The target is a CRM domain-containing protein from a Euryarchaeota archaeon.

Target sequence: MSNIPERIRLMASDSRLQVTVRVGKSGLTESVSQELEAQLVRNEVVKAKLNRGLAQDSAARELLWRQLEEAASARLVMARGNVAVFWRR

Starting nanobody, numbered sequentially: EVQLVESGGGLVQPGGSLRLSCVGSGRFDDAILMGWYRQAPGQEPEFLARIKFRRSATYADSVKGRFTISRDLAKSTVYLQMDYLKPEDTAVYYCNALVFMEPEPAWGQGTQVTVSS

Predicted complex (target, then binder):
């Protein structure tokens, strides 16, 4: 069972948290995963956004987020629409 | 779609070394994670090593320091170098690959490694 602290969940849900990682039409590249991982060294949470049309439906978005979680050694805290928040694991 | 073929298994004496190869076809270059697992008869499958793209490797405690995973993109191949082999390393060894937007990893058919005096 995942143990994500309540503090982290509150930070992730804060509407003022800005997107600083974008997954473009090239998808989940090494550079995108490296960028997310690097930002998580500097910040407890990082918000990422998918380019429009990269995922066809919610299942595809969830799969992409789970793959990014693995590739960046991160922890998915929450996802809504084309936006998700990750925590340093 | 990705197809994976393992090779390099065989019979080796305790203390010996083997290098396993996992050759991929299809969308193998799109793999974001590749790994090695093993399964002995009557045992659960065991994670051994994983590599992300070309960057970082993660190892199970049981093989840390003895096994090394590496990738050769030009040959579409992932290797598992196994040193200081022990009888308890006897198992069928499998590679897998997680390809972008594929929900399940692709698996090879396995290669037998037997460590016996």
């Amino acid at each position: 069972m995942s143990n994500i602290p309540e503090r982290i969940r509150l930070m992730a849900s804060d509407s003022r948290l800005q997107v600083t990682v974008r997954v473009g039409k090239s998808g989940l590249t090494e550079s995108v995963s490296q960028e997310l991982e690097a930002q998580l060294v500097r910040n407890e949470v990082v918000k990422a956004k998918l380019n429009r049309g990269l995922a066809q439906d919610s299942a595809a978005r969830e799969l992409l987020w789970r793959q990014l979680e693995e590739a960046a050694s991160a922890r998915l805290v929450m996802a809504r629409g084309n936006v998700a928040v990750f925590w340093r694991r | 779609e990705v197809q994976l073929v393992e090779s390099g298994g065989g019979l080796v004496q305790p203390g010996g070394s083997l290098r396993l190869s996992c050759v991929g076809s299809g969308r193998f270059d799109d793999a974001i994670l590749m790994g090695w697992y093993r399964q002995a008869p009557g045992q659960e499958p065991e994670f051994l090593a994983r590599i992300k793209f070309r960057r970082s490797a993660t190892y199970a405690d049981s093989v840390k320091g003895r096994f090394t995973i590496s990738r050769d993109l030009a040959k579409s191949t992932v290797y598992l170098q196994m040193d200081y082999l022990k009888p308890e390393d006897t198992a069928v060894y499998y590679c897998n690959a997680l390809v972008f937007m594929e929900p399940e990893p692709a698996w090879g058919q396995g290669t037998q490694v037997t460590v016996s005096s």

All structures and outcomes here are computed predictions, with no binding measurements behind them.

## Mutant 1

Problem: Binder K52, in CDR2, touches target A71 and hydrogen-bonds to S73, while M101, in CDR3, lies against target A60 and L64. What does K52Y/M101F do?

Solution: It ranks worse than the start, which remains the working design. No reliable complex emerges, so contacts cannot tell us which ring is responsible.

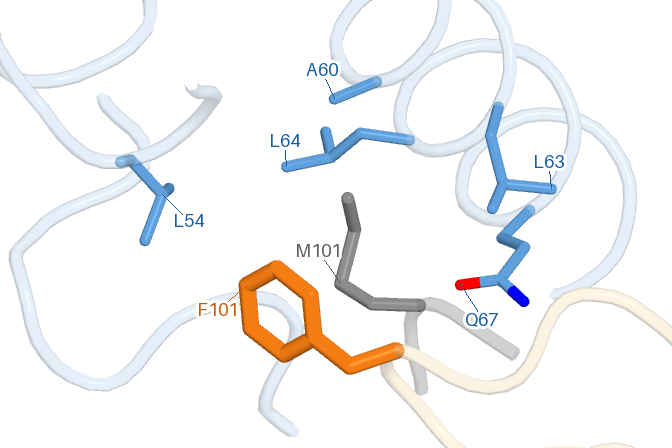
M101F overlaid on the starting pose near target A60 and L64, with the old side chain gray, the new orange and target residues blue. Dashes in these pictures mark polar contacts in a single prediction; the discussion ignores those that don't recur across predictions.

## Mutant 2

Problem: L33D/K52R/R55T alters K52 along with L33, which touches target E70 from CDR1, and R55, which pairs with target E37 from CDR2. How does predicted affinity respond?

Solution: Predicted affinity is lower, and the placement is uncertain. Adding an acid and removing a positive charge may suit this acidic surface poorly.

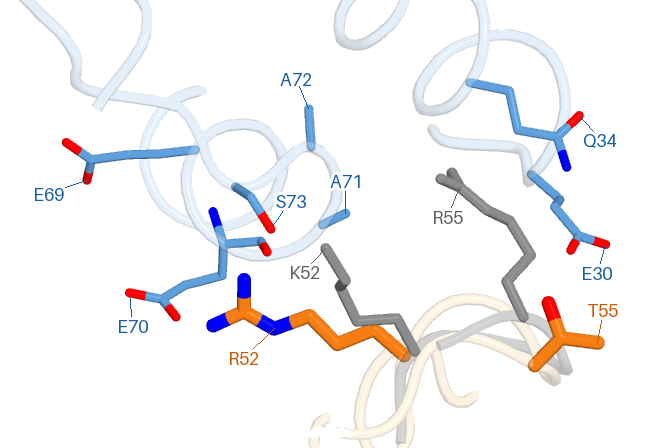
K52R/R55T on the starting pose, near target E30, Q34 and S73.

## Mutant 3

Problem: Binder F53 rests on target T29, E30, S33 and A71, and binder F100 on target G27, L28 and L64. What follows from K52N/F53K/F100K?

Solution: The calculation disfavors it and settles on no convincing arrangement. Charged lysines are probably poor replacements for rings covering nonpolar surface, though K52N may contribute.

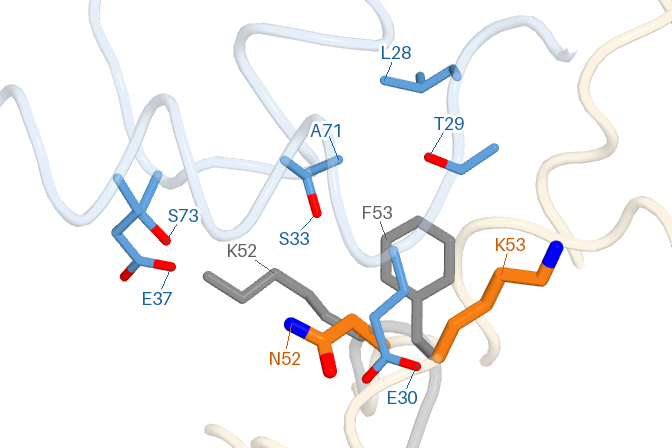
K52N/F53K on the starting pose, near target S33, E37 and A71.

## Mutant 4

Problem: F53Y/V99I adds a hydroxyl to the ring beside target S33 and enlarges a CDR3 residue whose backbone bonds to target Q67. Does that matter?

Solution: The mutant ranks better and becomes the working design. Y53 hydrogen-bonds to target S33 and the backbone of L28 and T29, while I99 keeps the Q67 bond. The hydroxyl is a plausible cause, although neither substitution is tested alone.

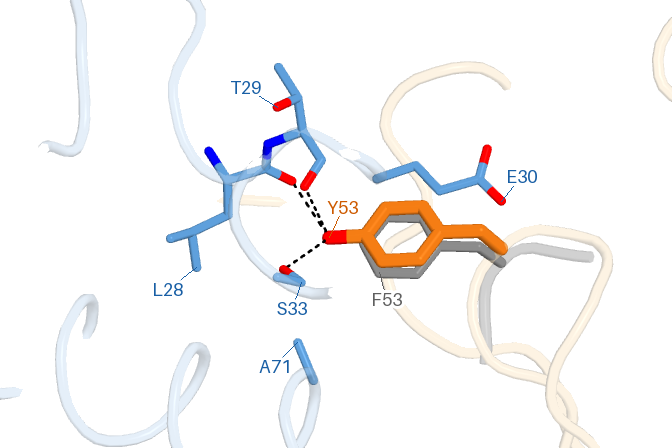
F53Y beside target L28, T29 and S33.

## Mutant 5

Problem: Alongside Y53, binder R55 now bonds to target E30 and Q34, while L98 in CDR3 grazes target Q67. How does Y53D/R55P/L98F fare?

Solution: It is far inferior by the score, with no dependable pose. Aspartate may repel target E30, and proline may distort CDR2 while removing a salt bridge.

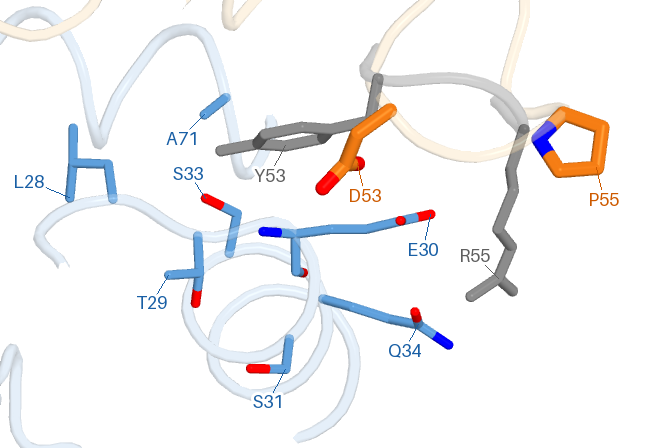
Y53D/R55P on the working design's pose, near target E30, S33 and Q34.

## Mutant 6

Problem: Binder F100 and M101 both lean on target L64. What happens when F100W/M101F enlarges them?

Solution: The ranking is about the same, so neither is kept. W100 reaches target Q67 and L68, and F101 adds target L28, L54 and A55. Meanwhile, binder Y53 trades its bonds to the target's L28 and T29 backbone for others, perhaps offsetting the broader packing.

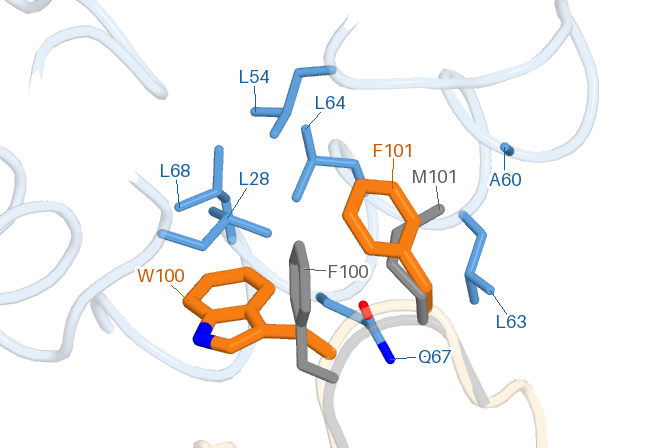
F100W/M101F among target L28, L54, L64 and L68.

## Mutant 7

Problem: Binder R54, in CDR2, forms a salt bridge with target E30, and I99 holds target Q67 through its backbone. What is the effect of R54A/I99R?

Solution: The pair is predicted to be harmful. A54 makes no lasting contact, whereas R99 preserves the backbone bond. Losing the salt bridge is a likely cost, and binder R55 also releases target Q34.

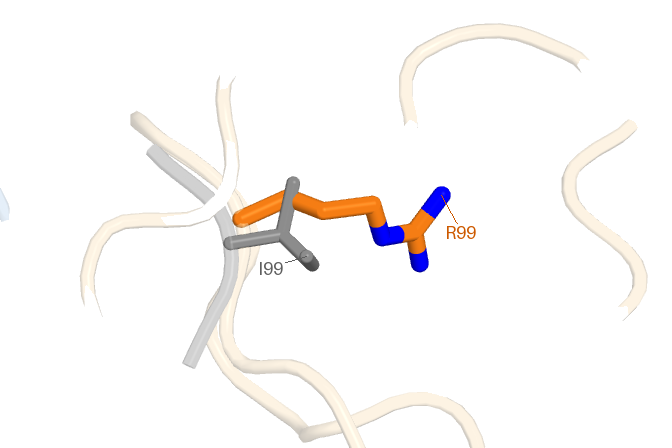
I99R, with no target residue near enough to draw.

## Mutant 8

Problem: Binder D29, in CDR1, has no stable partner, R54 pairs with target E30, and M101 touches target A60 and L64. Where does D29S/R54N/M101F rank?

Solution: It ranks far worse and cannot be placed reliably. Since M101F is tolerated alongside F100W, suspicion leans toward the other two substitutions.

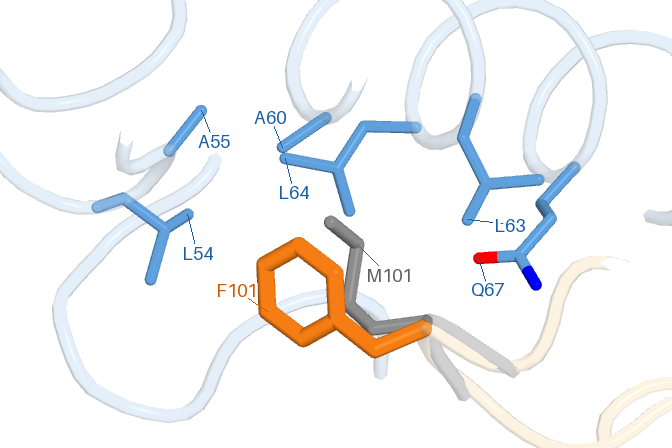
M101F near target L54, A55, A60 and L64.

## Mutant 9

Problem: D29S/R54N/A57T again replaces the partner of target E30, but leaves M101 alone and alters A57, a CDR2 residue without steady contact. What should we expect?

Solution: Predicted affinity is much lower, again without a trustworthy complex. Such a drop evidently does not require M101F, which suggests the shared D29S/R54N pair.

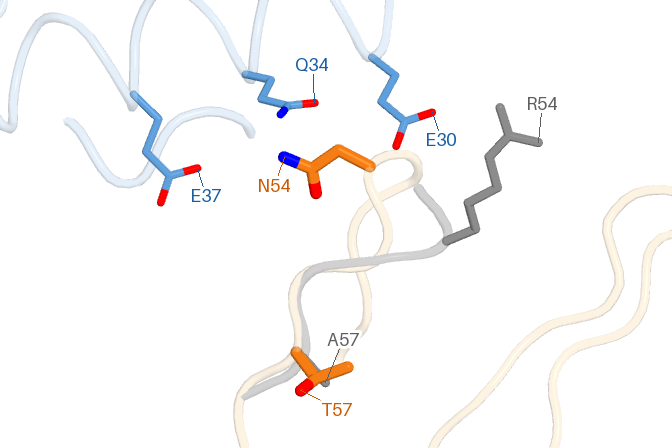
R54N/A57T on the working design's pose, near target E30, Q34 and E37.

## Mutant 10

Problem: R54N/S56E/M101F keeps D29, changes the residues facing target E30 and L64, and puts an acid at the noncontacting S56. How does it compare?

Solution: The calculation strongly disfavors it, leaving the pose unresolved. R54N is common to these three large losses, consistent with a useful salt bridge, although it never appears alone.

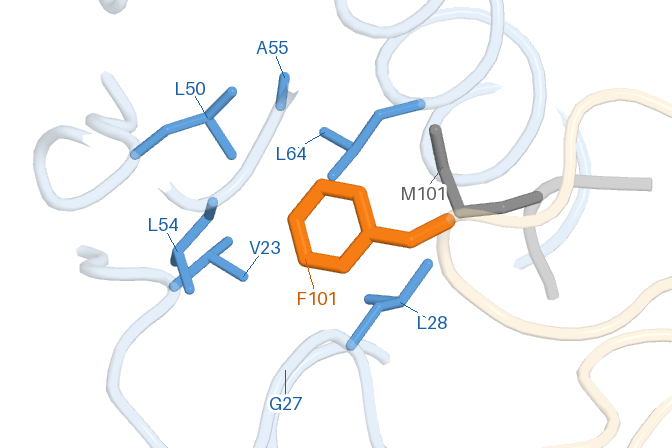
M101F near target G27, L28, L54 and L64.

## Mutant 11

Problem: Binder K52 currently pairs with target E37 and hydrogen-bonds to A71 and S73, while Y53 bonds to target L28, T29 and S33. What does K52S/Y53F bring?

Solution: It ranks far worse, with no credible placement. Phenylalanine at 53 supports a pose in the starting design, so the short, uncharged serine may be the greater liability.

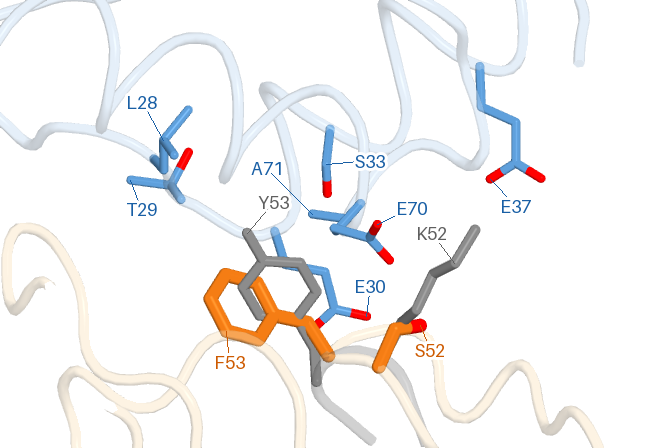
K52S/Y53F near target T29, S33, E37 and A71.

## Mutant 12

Problem: Binder I32, in CDR1, sits against target Q67 and A71, with F100 and M101 on target L64. How does I32Y/F100W/M101F perform?

Solution: It is superior by the score, and all three substitutions carry forward. Y32 adds packing and a hydrogen bond with target E70. W100 bonds to the target's L28 backbone and lies among L28, L64 and L68, while F101 reaches target L54 and A55. Because F100W/M101F alone is neutral, I32Y appears to make the difference in this background, perhaps partly by helping to seat the tryptophan.

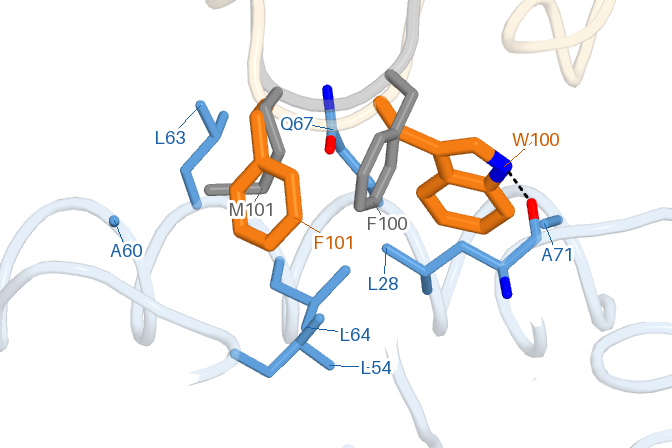
F100W/M101F among target L28, L54, L64 and A71.

## Mutant 13

Problem: Binder Y53 now touches only target E30, L98 brushes target E70, and D30 in CDR1 has no regular partner. What comes of D30F/Y53G/L98K?

Solution: Predicted affinity is much higher, making this the working design. F30 lies against target K25 and T29, K98 forms a salt bridge with target E70, and G53 scarcely reaches target Q34. The new packing and charge pair plausibly outweigh a tyrosine that has already lost its hydrogen bonds, but the contributions cannot be separated.

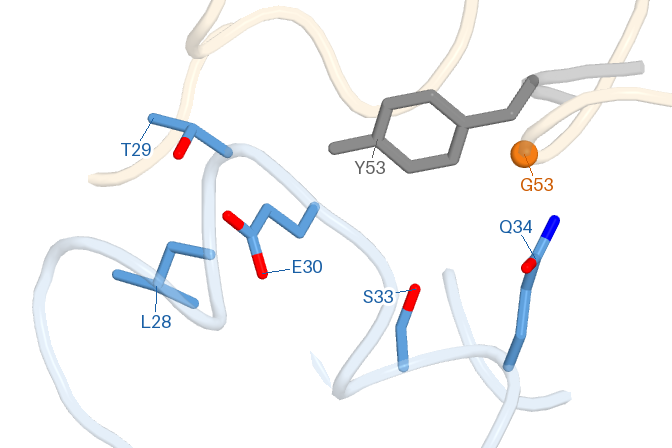
Y53G near target E30, S33 and Q34.

## Mutant 14

Problem: Binder R54 now only skims target Q34, F101 covers target L28, L54, A55, A60 and L64, and the E102 backbone bonds to target Q67. What about R54Y/F101V/E102T?

Solution: This set is predicted to be very harmful. Y54 meets target E30 and both backbone bonds to Q67 survive, but V101 loses the ring's packing, probably because valine is too short. Binder F30 also loses its contacts.

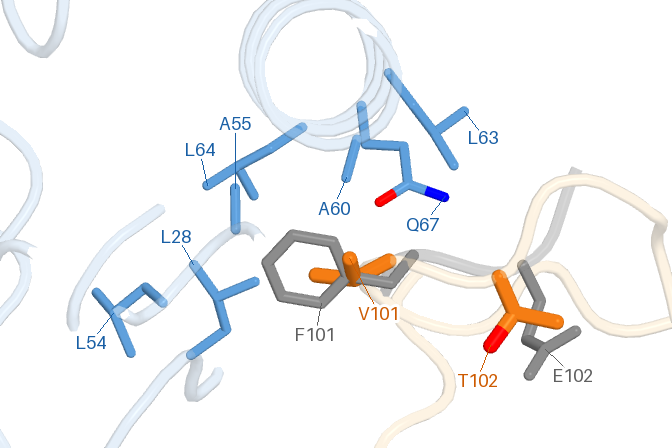
F101V/E102T near target L54, L64 and Q67.

## Mutant 15

Problem: F101L/P103T changes that same ring and the CDR3 proline resting on target L63. Which way does the ranking move, if at all?

Solution: The mutant ranks worse. T103 still touches target L63, but L101 packs against only A60 and L64, and binder D29 and F30 disengage. Leucine seems unable to span the patch that phenylalanine covers, though losing proline's rigidity may also matter.

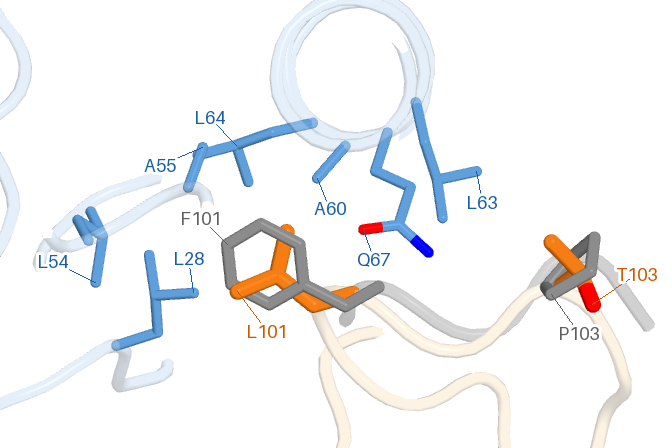
F101L/P103T near target A60, L63 and L64.

## Mutant 16

Problem: Binder Y32 bonds to target E70, W100 nestles among target L28, L64 and L68, and R54 is peripheral. How is Y32S/R54Y/W100H judged?

Solution: It is far inferior by the score and yields no reliable pose. Shrinking two large aromatic residues probably strips away central packing.

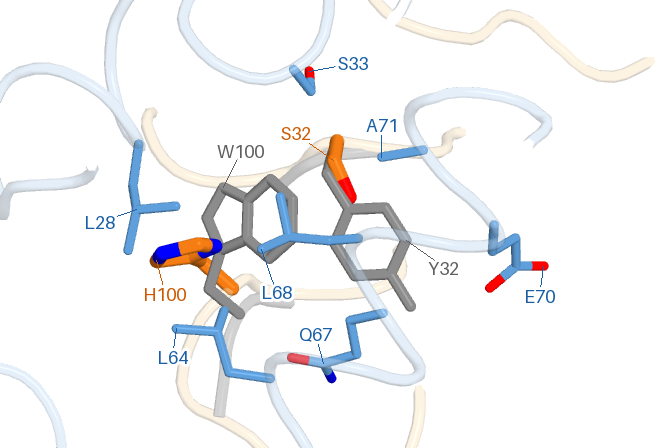
Y32S/W100H on the working design's pose, near target L28, L64 and E70.

## Mutant 17

Problem: Binder D29 touches target T29, K52 engages target E37 and S73, and the E102 backbone holds target Q67. What results from D29F/K52R/E102Q?

Solution: The calculation strongly disfavors it, and the binder shifts. Q102 keeps its backbone bond, but F29 hardly meets target T29, and R52 retains S73 without the E37 salt bridge. Binder F30 loses its packing too. Extra bulk at 29 or 52 may displace the loops.

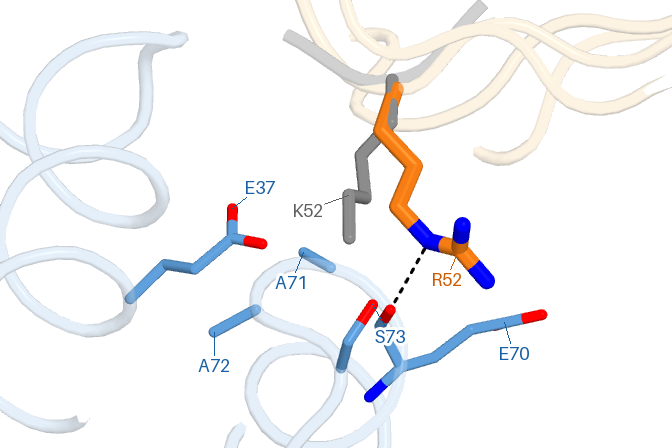
K52R near target E37, A71 and S73.

## What the predictions favor

The best design overall is mutant 13, which ranks far better than the start and has a confidently predicted interface. It carries D30F/I32Y/F53G/L98K/V99I/F100W/M101F.

Final sequence: EVQLVESGGGLVQPGGSLRLSCVGSGRFDFAYLMGWYRQAPGQEPEFLARIKGRRSATYADSVKGRFTISRDLAKSTVYLQMDYLKPEDTAVYYCNAKIWFEPEPAWGQGTQVTVSS

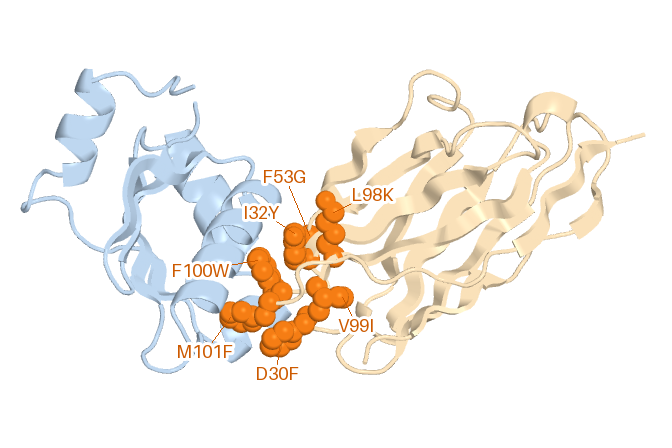
The final complex, with the target pale blue, the binder pale orange and side chains that differ from the start as orange spheres.

The predictions favor large aromatic residues at binder positions 100 and 101, covering the target's nonpolar patch around L28 and L64. Beside them, the backbone at 99, 101 and 102 holds target Q67, and P103 rests on target L63. In CDR1, they favor tyrosine at 32 to reach target E70 and phenylalanine at 30 against target K25 and T29. Lysines at 52 and 98 complement target E37 and E70, and with these contacts in place, position 53 can be as small as glycine.

The calculation disfavors mutants that shrink 100 or 101, replace K52 (even with arginine), remove R54 or R55, or add acids near the target's glutamates. Because these substitutions all come in combinations, each individual preference remains an inference.